# Shaping an antibody Fv against a PadR-family regulator

The starting design is an antibody Fv that sits on a mostly helical surface of its target, a PadR-family transcriptional regulator from Actinomycetes.

Target sequence: MGDAAWPSEWLRGVLGPAVLSILSEREAYGYLIAQRLEQGGLGHVKGGTLYPLLARYESAGLLESSWQEGDGGPGRKFFTITEAGAAELSGLRERWAAFSHRAGALINPEEAMR

Starting design: VH: EVQLVQSGAEVKKPGSSVKVSCKASGYIFTSYIIHWVRQAPGQGLEWIGEIYPSTRAAKYNQKFKDRATLTVDKSTSTAYMELSSLRSEDTAVYYCARTELFSLDAPMDVWGQGTLVTVSS VL: DIQMTQSPSSVSASVGDRVTITCKASQSISDYLAWYQQKPGKSPKLLIYKAGTLQSGVPSRFSDSGSGTDFTLTISSLQPEDFATYFCQQSYSVPATFGGGTKVEIK

Residues are numbered sequentially along each chain, not by an antibody scheme. CDR-H3 lies at the centre of the interface: heavy-chain Leu101 and Phe102 meet target Tyr57 and Leu62, the loop's backbone hydrogen-bonds to target Arg56, and heavy-chain Asp105 forms a salt bridge with target Arg12. CDR-H2 covers target Ala60 and Glu88, while the light chain rests near target Gly48, Thr49 and Pro52.

All structures and binding effects here come from computed models of the complex, not from measurements. Each mutant is compared with the parent sequence, meaning the best design up to that point.

## 1. Heavy-chain p.Ile33Tyr

What does an aromatic ring do at this CDR-H1 position? It is predicted to weaken binding, so the parent sequence stays.

Isoleucine leans against target Arg56. Tyrosine keeps that contact, reaches target Ala60 and hydrogen-bonds to the backbone of both, while heavy-chain Glu50 gains a bond to target Ser59. However, heavy-chain Tyr52, Leu101 and Phe102 lose packing against target Glu88, Ala60 and Leu62, respectively. The ring may make its contacts at its neighbours' expense.

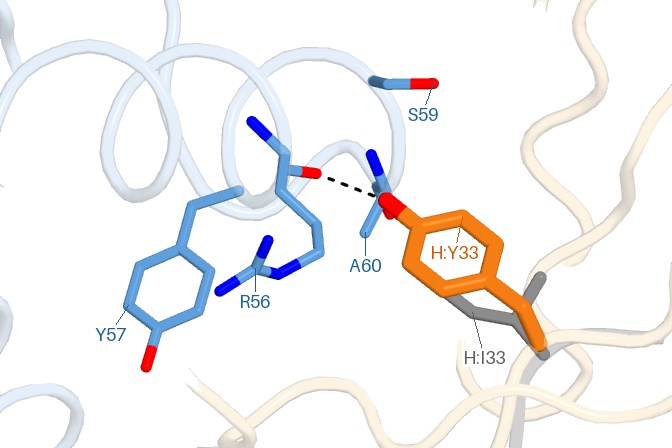
Heavy-chain p.Ile33Tyr, with the old side chain in gray, the new one in orange, and target Arg56, Tyr57, Ser59 and Ala60 in blue. Each close-up shows one of several predicted models, with close polar atoms joined by dashes; a bond that most other predictions lack is treated as absent in the text.

## 2. Heavy-chain p.Leu101Pro

How does proline fare in CDR-H3? The mutation is predicted to be harmless but to bring no real gain, and it is not kept.

Leucine touches target Arg56, Tyr57, Ala60 and Leu62, and its backbone hydrogen-bonds to that arginine. Proline only grazes target Arg56 and Tyr57, and neighbouring residues lose packing against target Arg56 and Glu88. New hydrogen bonds, from heavy-chain Glu50 to target Ser59 and from the heavy-chain Phe102 backbone to target Tyr57, may offset these losses.

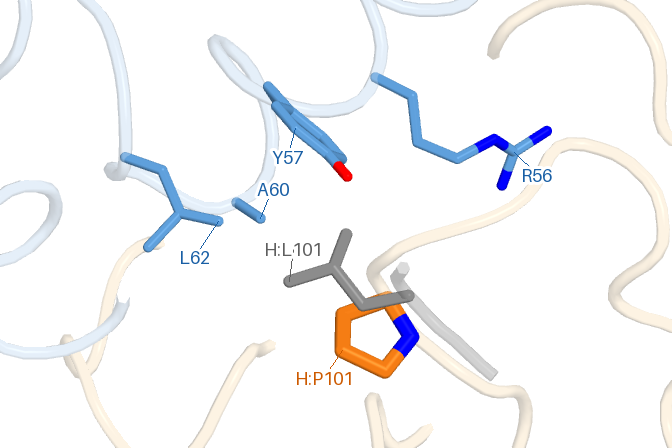
Heavy-chain p.Leu101Pro beside target Arg56, Tyr57, Ala60 and Leu62.

## 3. Light-chain p.Tyr32Asp

What if an acid replaces this CDR-L1 tyrosine? Binding is predicted to weaken sharply, and the mutant is set aside.

Tyrosine lies against target Thr49 and Pro52 and hydrogen-bonds to the threonine's backbone. With aspartate, the Fv cannot be placed reliably on the target. A carboxylate cannot donate a hydrogen bond and is costly to shield from water, which may make it a poor match for this uncharged patch.

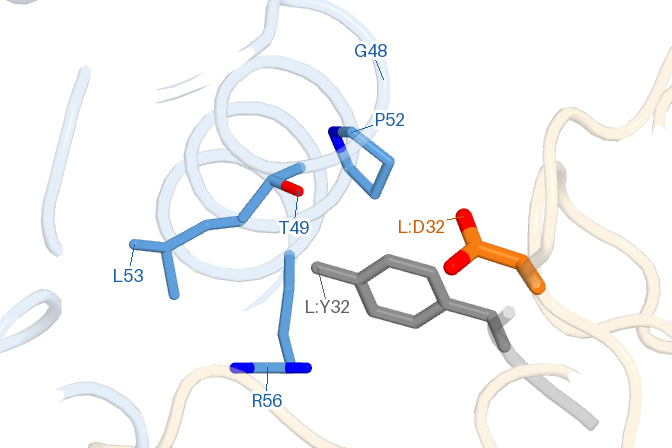
Light-chain p.Tyr32Asp with target Gly48, Thr49, Pro52, Leu53 and Arg56.

## 4. Heavy-chain p.Leu101Tyr

What follows when this leucine becomes tyrosine? The change is predicted to be very harmful, so leucine remains.

The model yields no dependable arrangement of the complex, leaving the new contacts unknown. Leucine sits among target Arg56, Tyr57, Ala60 and Leu62, where a long, rigid ring plausibly lacks room.

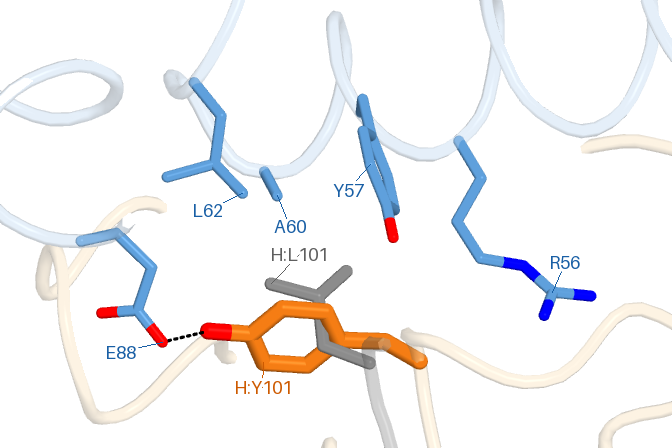
Heavy-chain p.Leu101Tyr near target Arg56, Tyr57, Ala60, Leu62 and Glu88.

## 5. Heavy-chain p.Leu101Phe

How does the same ring behave without its hydroxyl? Phenylalanine is also predicted to weaken binding greatly and is dropped.

Leucine's contacts around target Tyr57 again give way to an uncertain placement. Since both aromatics fare alike, the ring's bulk and shape are a likelier cause than the polar tip.

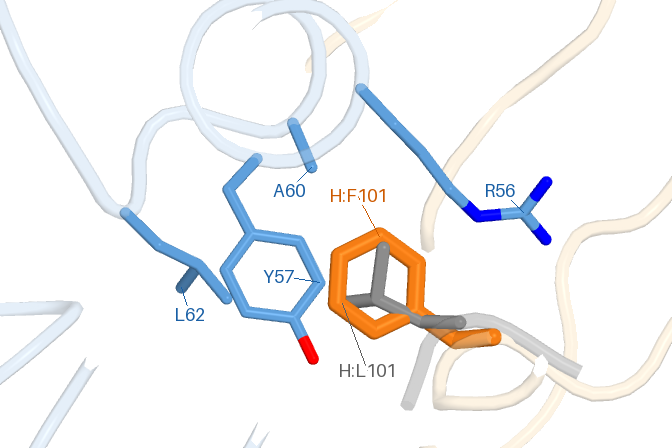
Heavy-chain p.Leu101Phe with target Arg56, Tyr57, Ala60 and Leu62.

## 6. Light-chain p.Tyr32Asn

What does a small amide do in place of the CDR-L1 tyrosine? It is predicted to strengthen binding, and this mutant becomes the parent sequence.

Asparagine gives up tyrosine's contacts with target Thr49, stays against target Pro52 and hydrogen-bonds to the backbone of target Gly48. Heavy-chain Glu50 also gains a bond to target Ser59. Asparagine is about the size of aspartate but is neutral and can donate hydrogen bonds, which probably suits the exposed backbone at a glycine.

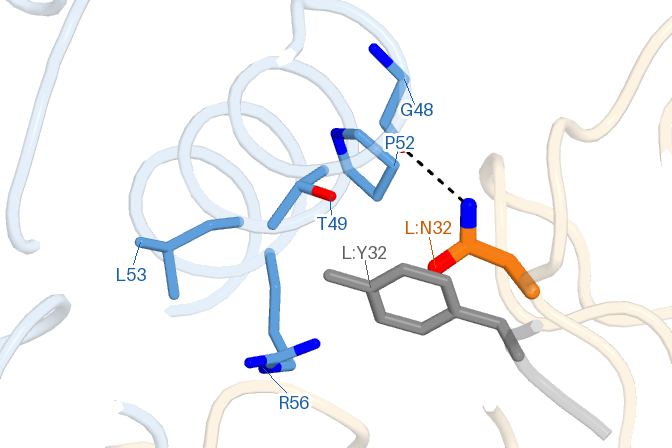
Light-chain p.Tyr32Asn beside target Gly48, Thr49, Pro52, Leu53 and Arg56.

## 7. Light-chain p.Tyr92Val

What happens with valine at this CDR-L3 position? The mutation is predicted to be very harmful, and tyrosine is retained.

Both side chains touch target Pro52, but with valine, light-chain Asn32 no longer does. The bond from heavy-chain Glu50 to target Ser59 also disappears, while the heavy-chain Phe102 backbone gains one to target Tyr57. The ring may help position its neighbours, though these modest shifts do not explain so large an effect.

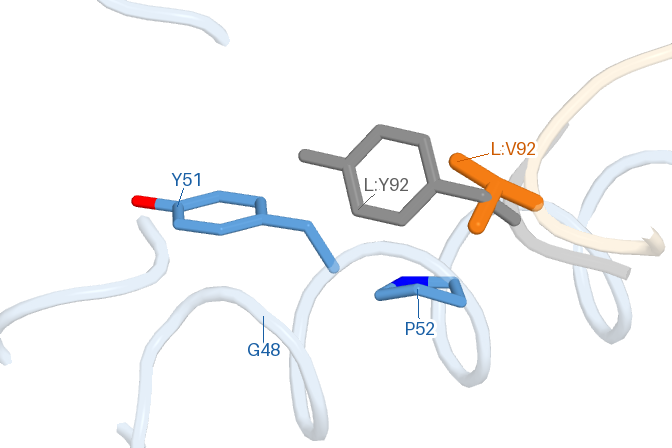
Light-chain p.Tyr92Val near target Gly48, Tyr51 and Pro52.

## 8. Heavy-chain p.Ile33Lys

How does a positive charge fare in CDR-H1? Lysine is predicted to weaken binding severely, so it is not adopted.

Isoleucine offers target Arg56 a nonpolar surface. Lysine would bring a like charge near that arginine, making repulsion a reasonable guess, but the modelled complex is too uncertain to confirm it.

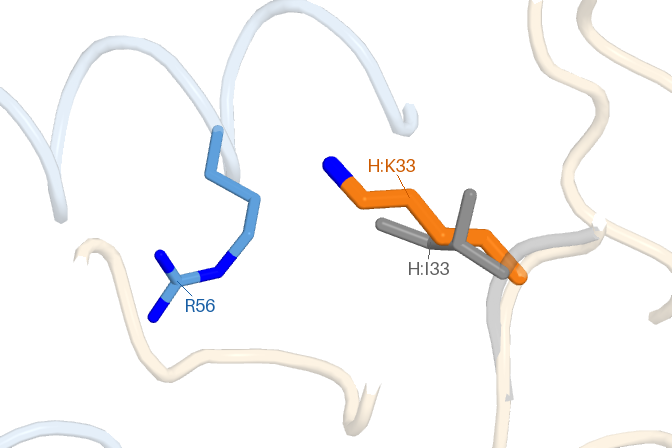
Heavy-chain p.Ile33Lys laid onto the earlier design's pose, next to target Arg56.

## 9. Heavy-chain p.Leu101Val

What comes of shortening this leucine to valine? The mutation is predicted to be helpful and joins light-chain Asn32 in the parent sequence.

Valine keeps the backbone hydrogen bond to target Arg56 and the contact with target Tyr57, but sheds leucine's packing against target Arg56, Ala60 and Leu62. The backbone of heavy-chain Glu100 now bonds to target Arg56 as well. A compact side chain may let the loop settle around the arginine, outweighing the lost packing.

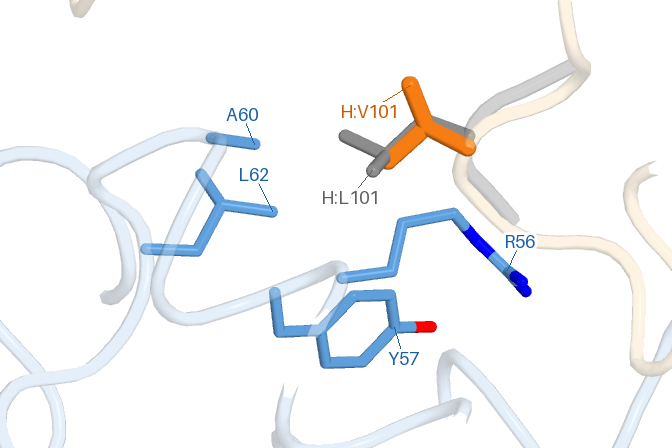
Heavy-chain p.Leu101Val beside target Arg56, Tyr57, Ala60 and Leu62.

## 10. Light-chain p.Asn32Asp

What if the CDR-L1 amide becomes an acid? This is predicted to weaken binding, so asparagine stays.

Aspartate still touches target Pro52, but the hydrogen bond to the backbone of target Gly48 is gone. With shape nearly constant, the comparison suggests that a neutral hydrogen-bond donor matters here.

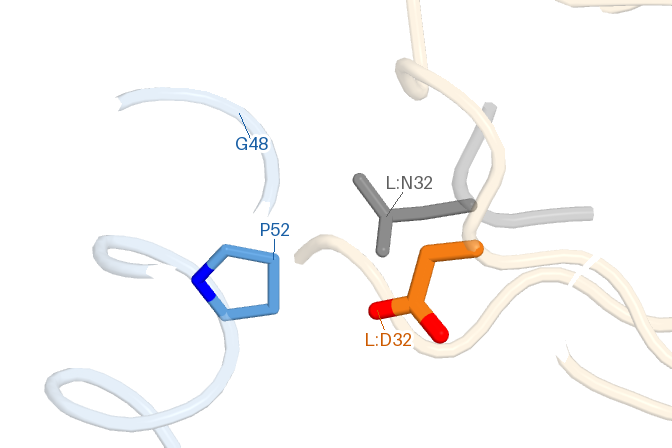
Light-chain p.Asn32Asp with target Gly48 and Pro52.

## 11. Heavy-chain p.Phe102Thr

How does threonine compare with the CDR-H3 phenylalanine? It is predicted to be highly harmful and is discarded.

Phenylalanine nestles among target Leu20, Tyr57, Leu62, Glu88 and Leu92, a largely hydrophobic pocket. The mutant has no trustworthy docked structure. A small polar side chain would probably leave the pocket unfilled, removing an anchor.

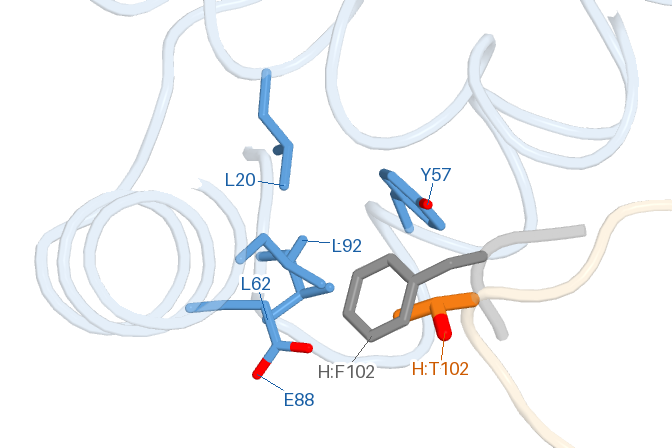
Heavy-chain p.Phe102Thr among target Leu20, Tyr57, Leu62, Glu88 and Leu92.

## 12. Heavy-chain p.Ser103Leu

What does leucine do in place of the neighbouring serine? Binding is predicted to strengthen, and the mutation enters the parent sequence.

Serine's only contact is a hydrogen bond from its backbone to target Arg56. Leucine preserves it and also lies against target Arg12. Arginine has a long aliphatic stem, so added nonpolar contact is a likely source of the gain.

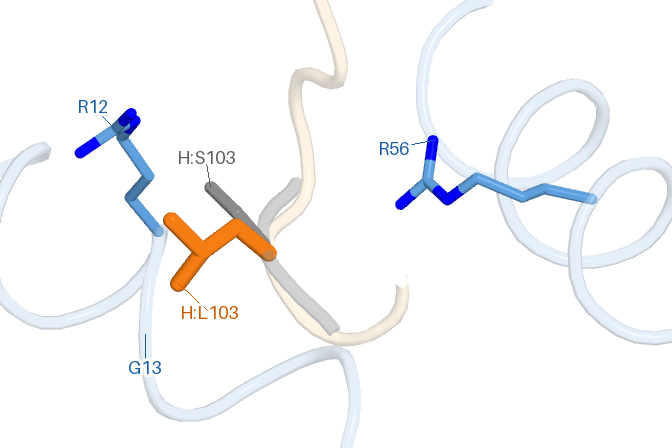
Heavy-chain p.Ser103Leu near target Arg12, Gly13 and Arg56.

## 13. Heavy-chain p.Glu100Asp

What follows from trimming this CDR-H3 acid by one carbon? The change is predicted to weaken binding greatly, and glutamate is kept.

Glutamate bonds to target Arg56 through its backbone, which aspartate could in principle do too, yet the mutant's position on the target is unresolved. The contacts do not explain this; perhaps the longer side chain supports the loop's shape.

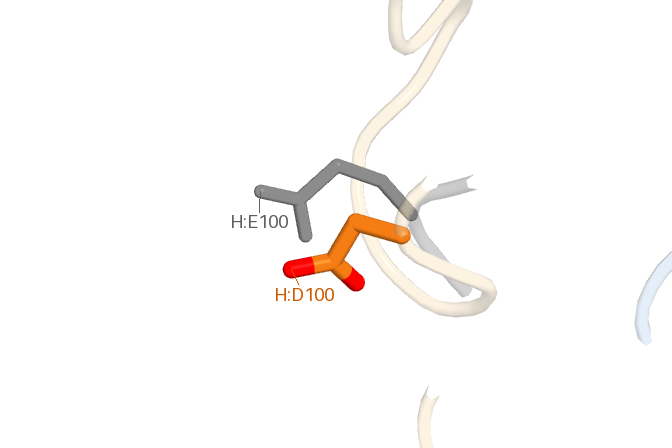
Heavy-chain p.Glu100Asp, with no target residue close enough to be drawn.

## 14. Heavy-chain p.Val101Leu

How does the original leucine fare now that heavy-chain Leu103 is present? Restoring it is predicted to be harmful, so valine remains.

Leucine keeps valine's contacts and regains packing against target Arg56 and Ala60, but heavy-chain Asp105 loses its packing against target Arg12. Extra bulk here seems to compromise the fit elsewhere in the loop.

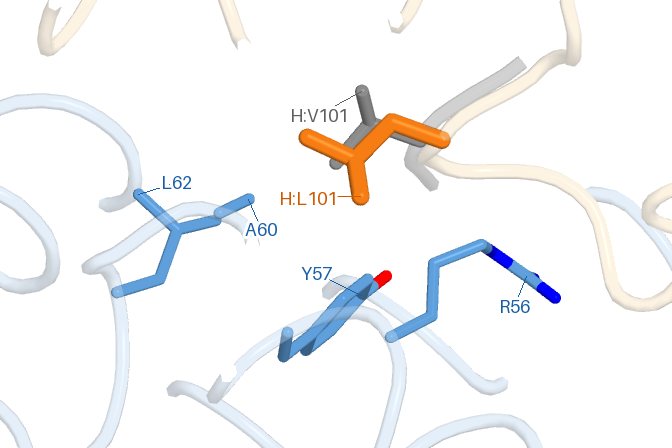
Heavy-chain p.Val101Leu with target Arg56, Tyr57, Ala60 and Leu62.

## 15. Heavy-chain p.Thr55Arg

What happens when arginine replaces this CDR-H2 threonine? It is predicted to weaken binding sharply, leaving the parent sequence unchanged.

Threonine hydrogen-bonds to the backbone of target Ala60 at the end of a helix. No reliable complex emerges with arginine, whose long, charged side chain may not fit such a close approach.

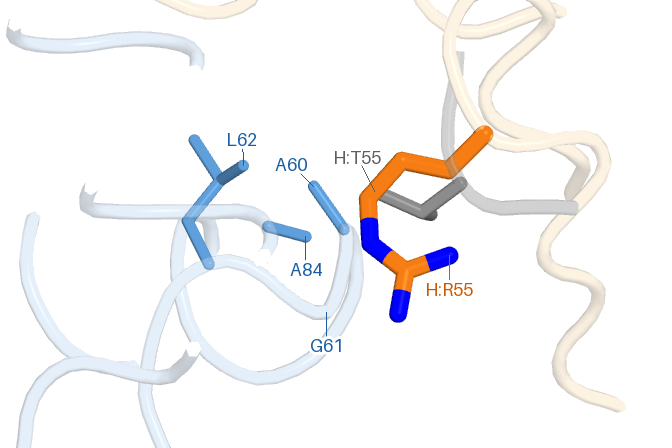
Heavy-chain p.Thr55Arg beside target Ala60, Gly61, Leu62 and Ala84.

## The resulting design

The best design combines heavy-chain p.Leu101Val/p.Ser103Leu with light-chain p.Tyr32Asn. It is predicted to bind far better than the starting design, and its interface is modelled with confidence.

Final sequence: VH: EVQLVQSGAEVKKPGSSVKVSCKASGYIFTSYIIHWVRQAPGQGLEWIGEIYPSTRAAKYNQKFKDRATLTVDKSTSTAYMELSSLRSEDTAVYYCARTEVFLLDAPMDVWGQGTLVTVSS VL: DIQMTQSPSSVSASVGDRVTITCKASQSISDNLAWYQQKPGKSPKLLIYKAGTLQSGVPSRFSDSGSGTDFTLTISSLQPEDFATYFCQQSYSVPATFGGGTKVEIK

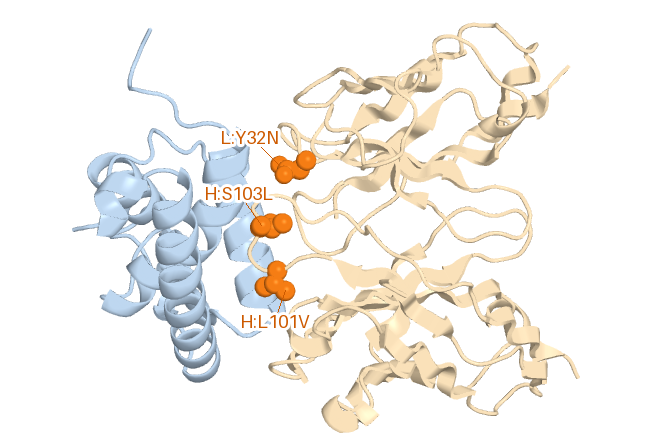
The whole final complex, with the target in pale blue, the binder in pale orange and the side chains that differ from the start as orange spheres.

## What this target wants from a binder

The predictions favor a CDR-H3 that presents its backbone to target Arg56 and fills the pocket by target Tyr57, Leu62 and Leu92 with a large hydrophobic group, heavy-chain Phe102. Around that anchor, they favor glutamate at heavy-chain position 100, compact valine at 101 and leucine at 103, which joins heavy-chain Leu104 and Asp105 around target Arg12.

On the flanks, the models prefer a small neutral donor, light-chain Asn32, for the backbone of target Gly48, and an aromatic, light-chain Tyr92, by target Pro52. They also favor aliphatic heavy-chain Ile33 beside target Arg56 and short, polar heavy-chain Thr55 at target Ala60. Heavy-chain Tyr52 and Ser54 hydrogen-bond to target Glu88, though no mutant tests them.

The predictions argue against aromatics at heavy-chain 101, long basic side chains at heavy-chain 33 or 55, an acid at light-chain 32, and shrinking heavy-chain Glu100, heavy-chain Phe102 or light-chain Tyr92. They also disfavor bulk that gains contacts for one residue while costing its neighbours theirs.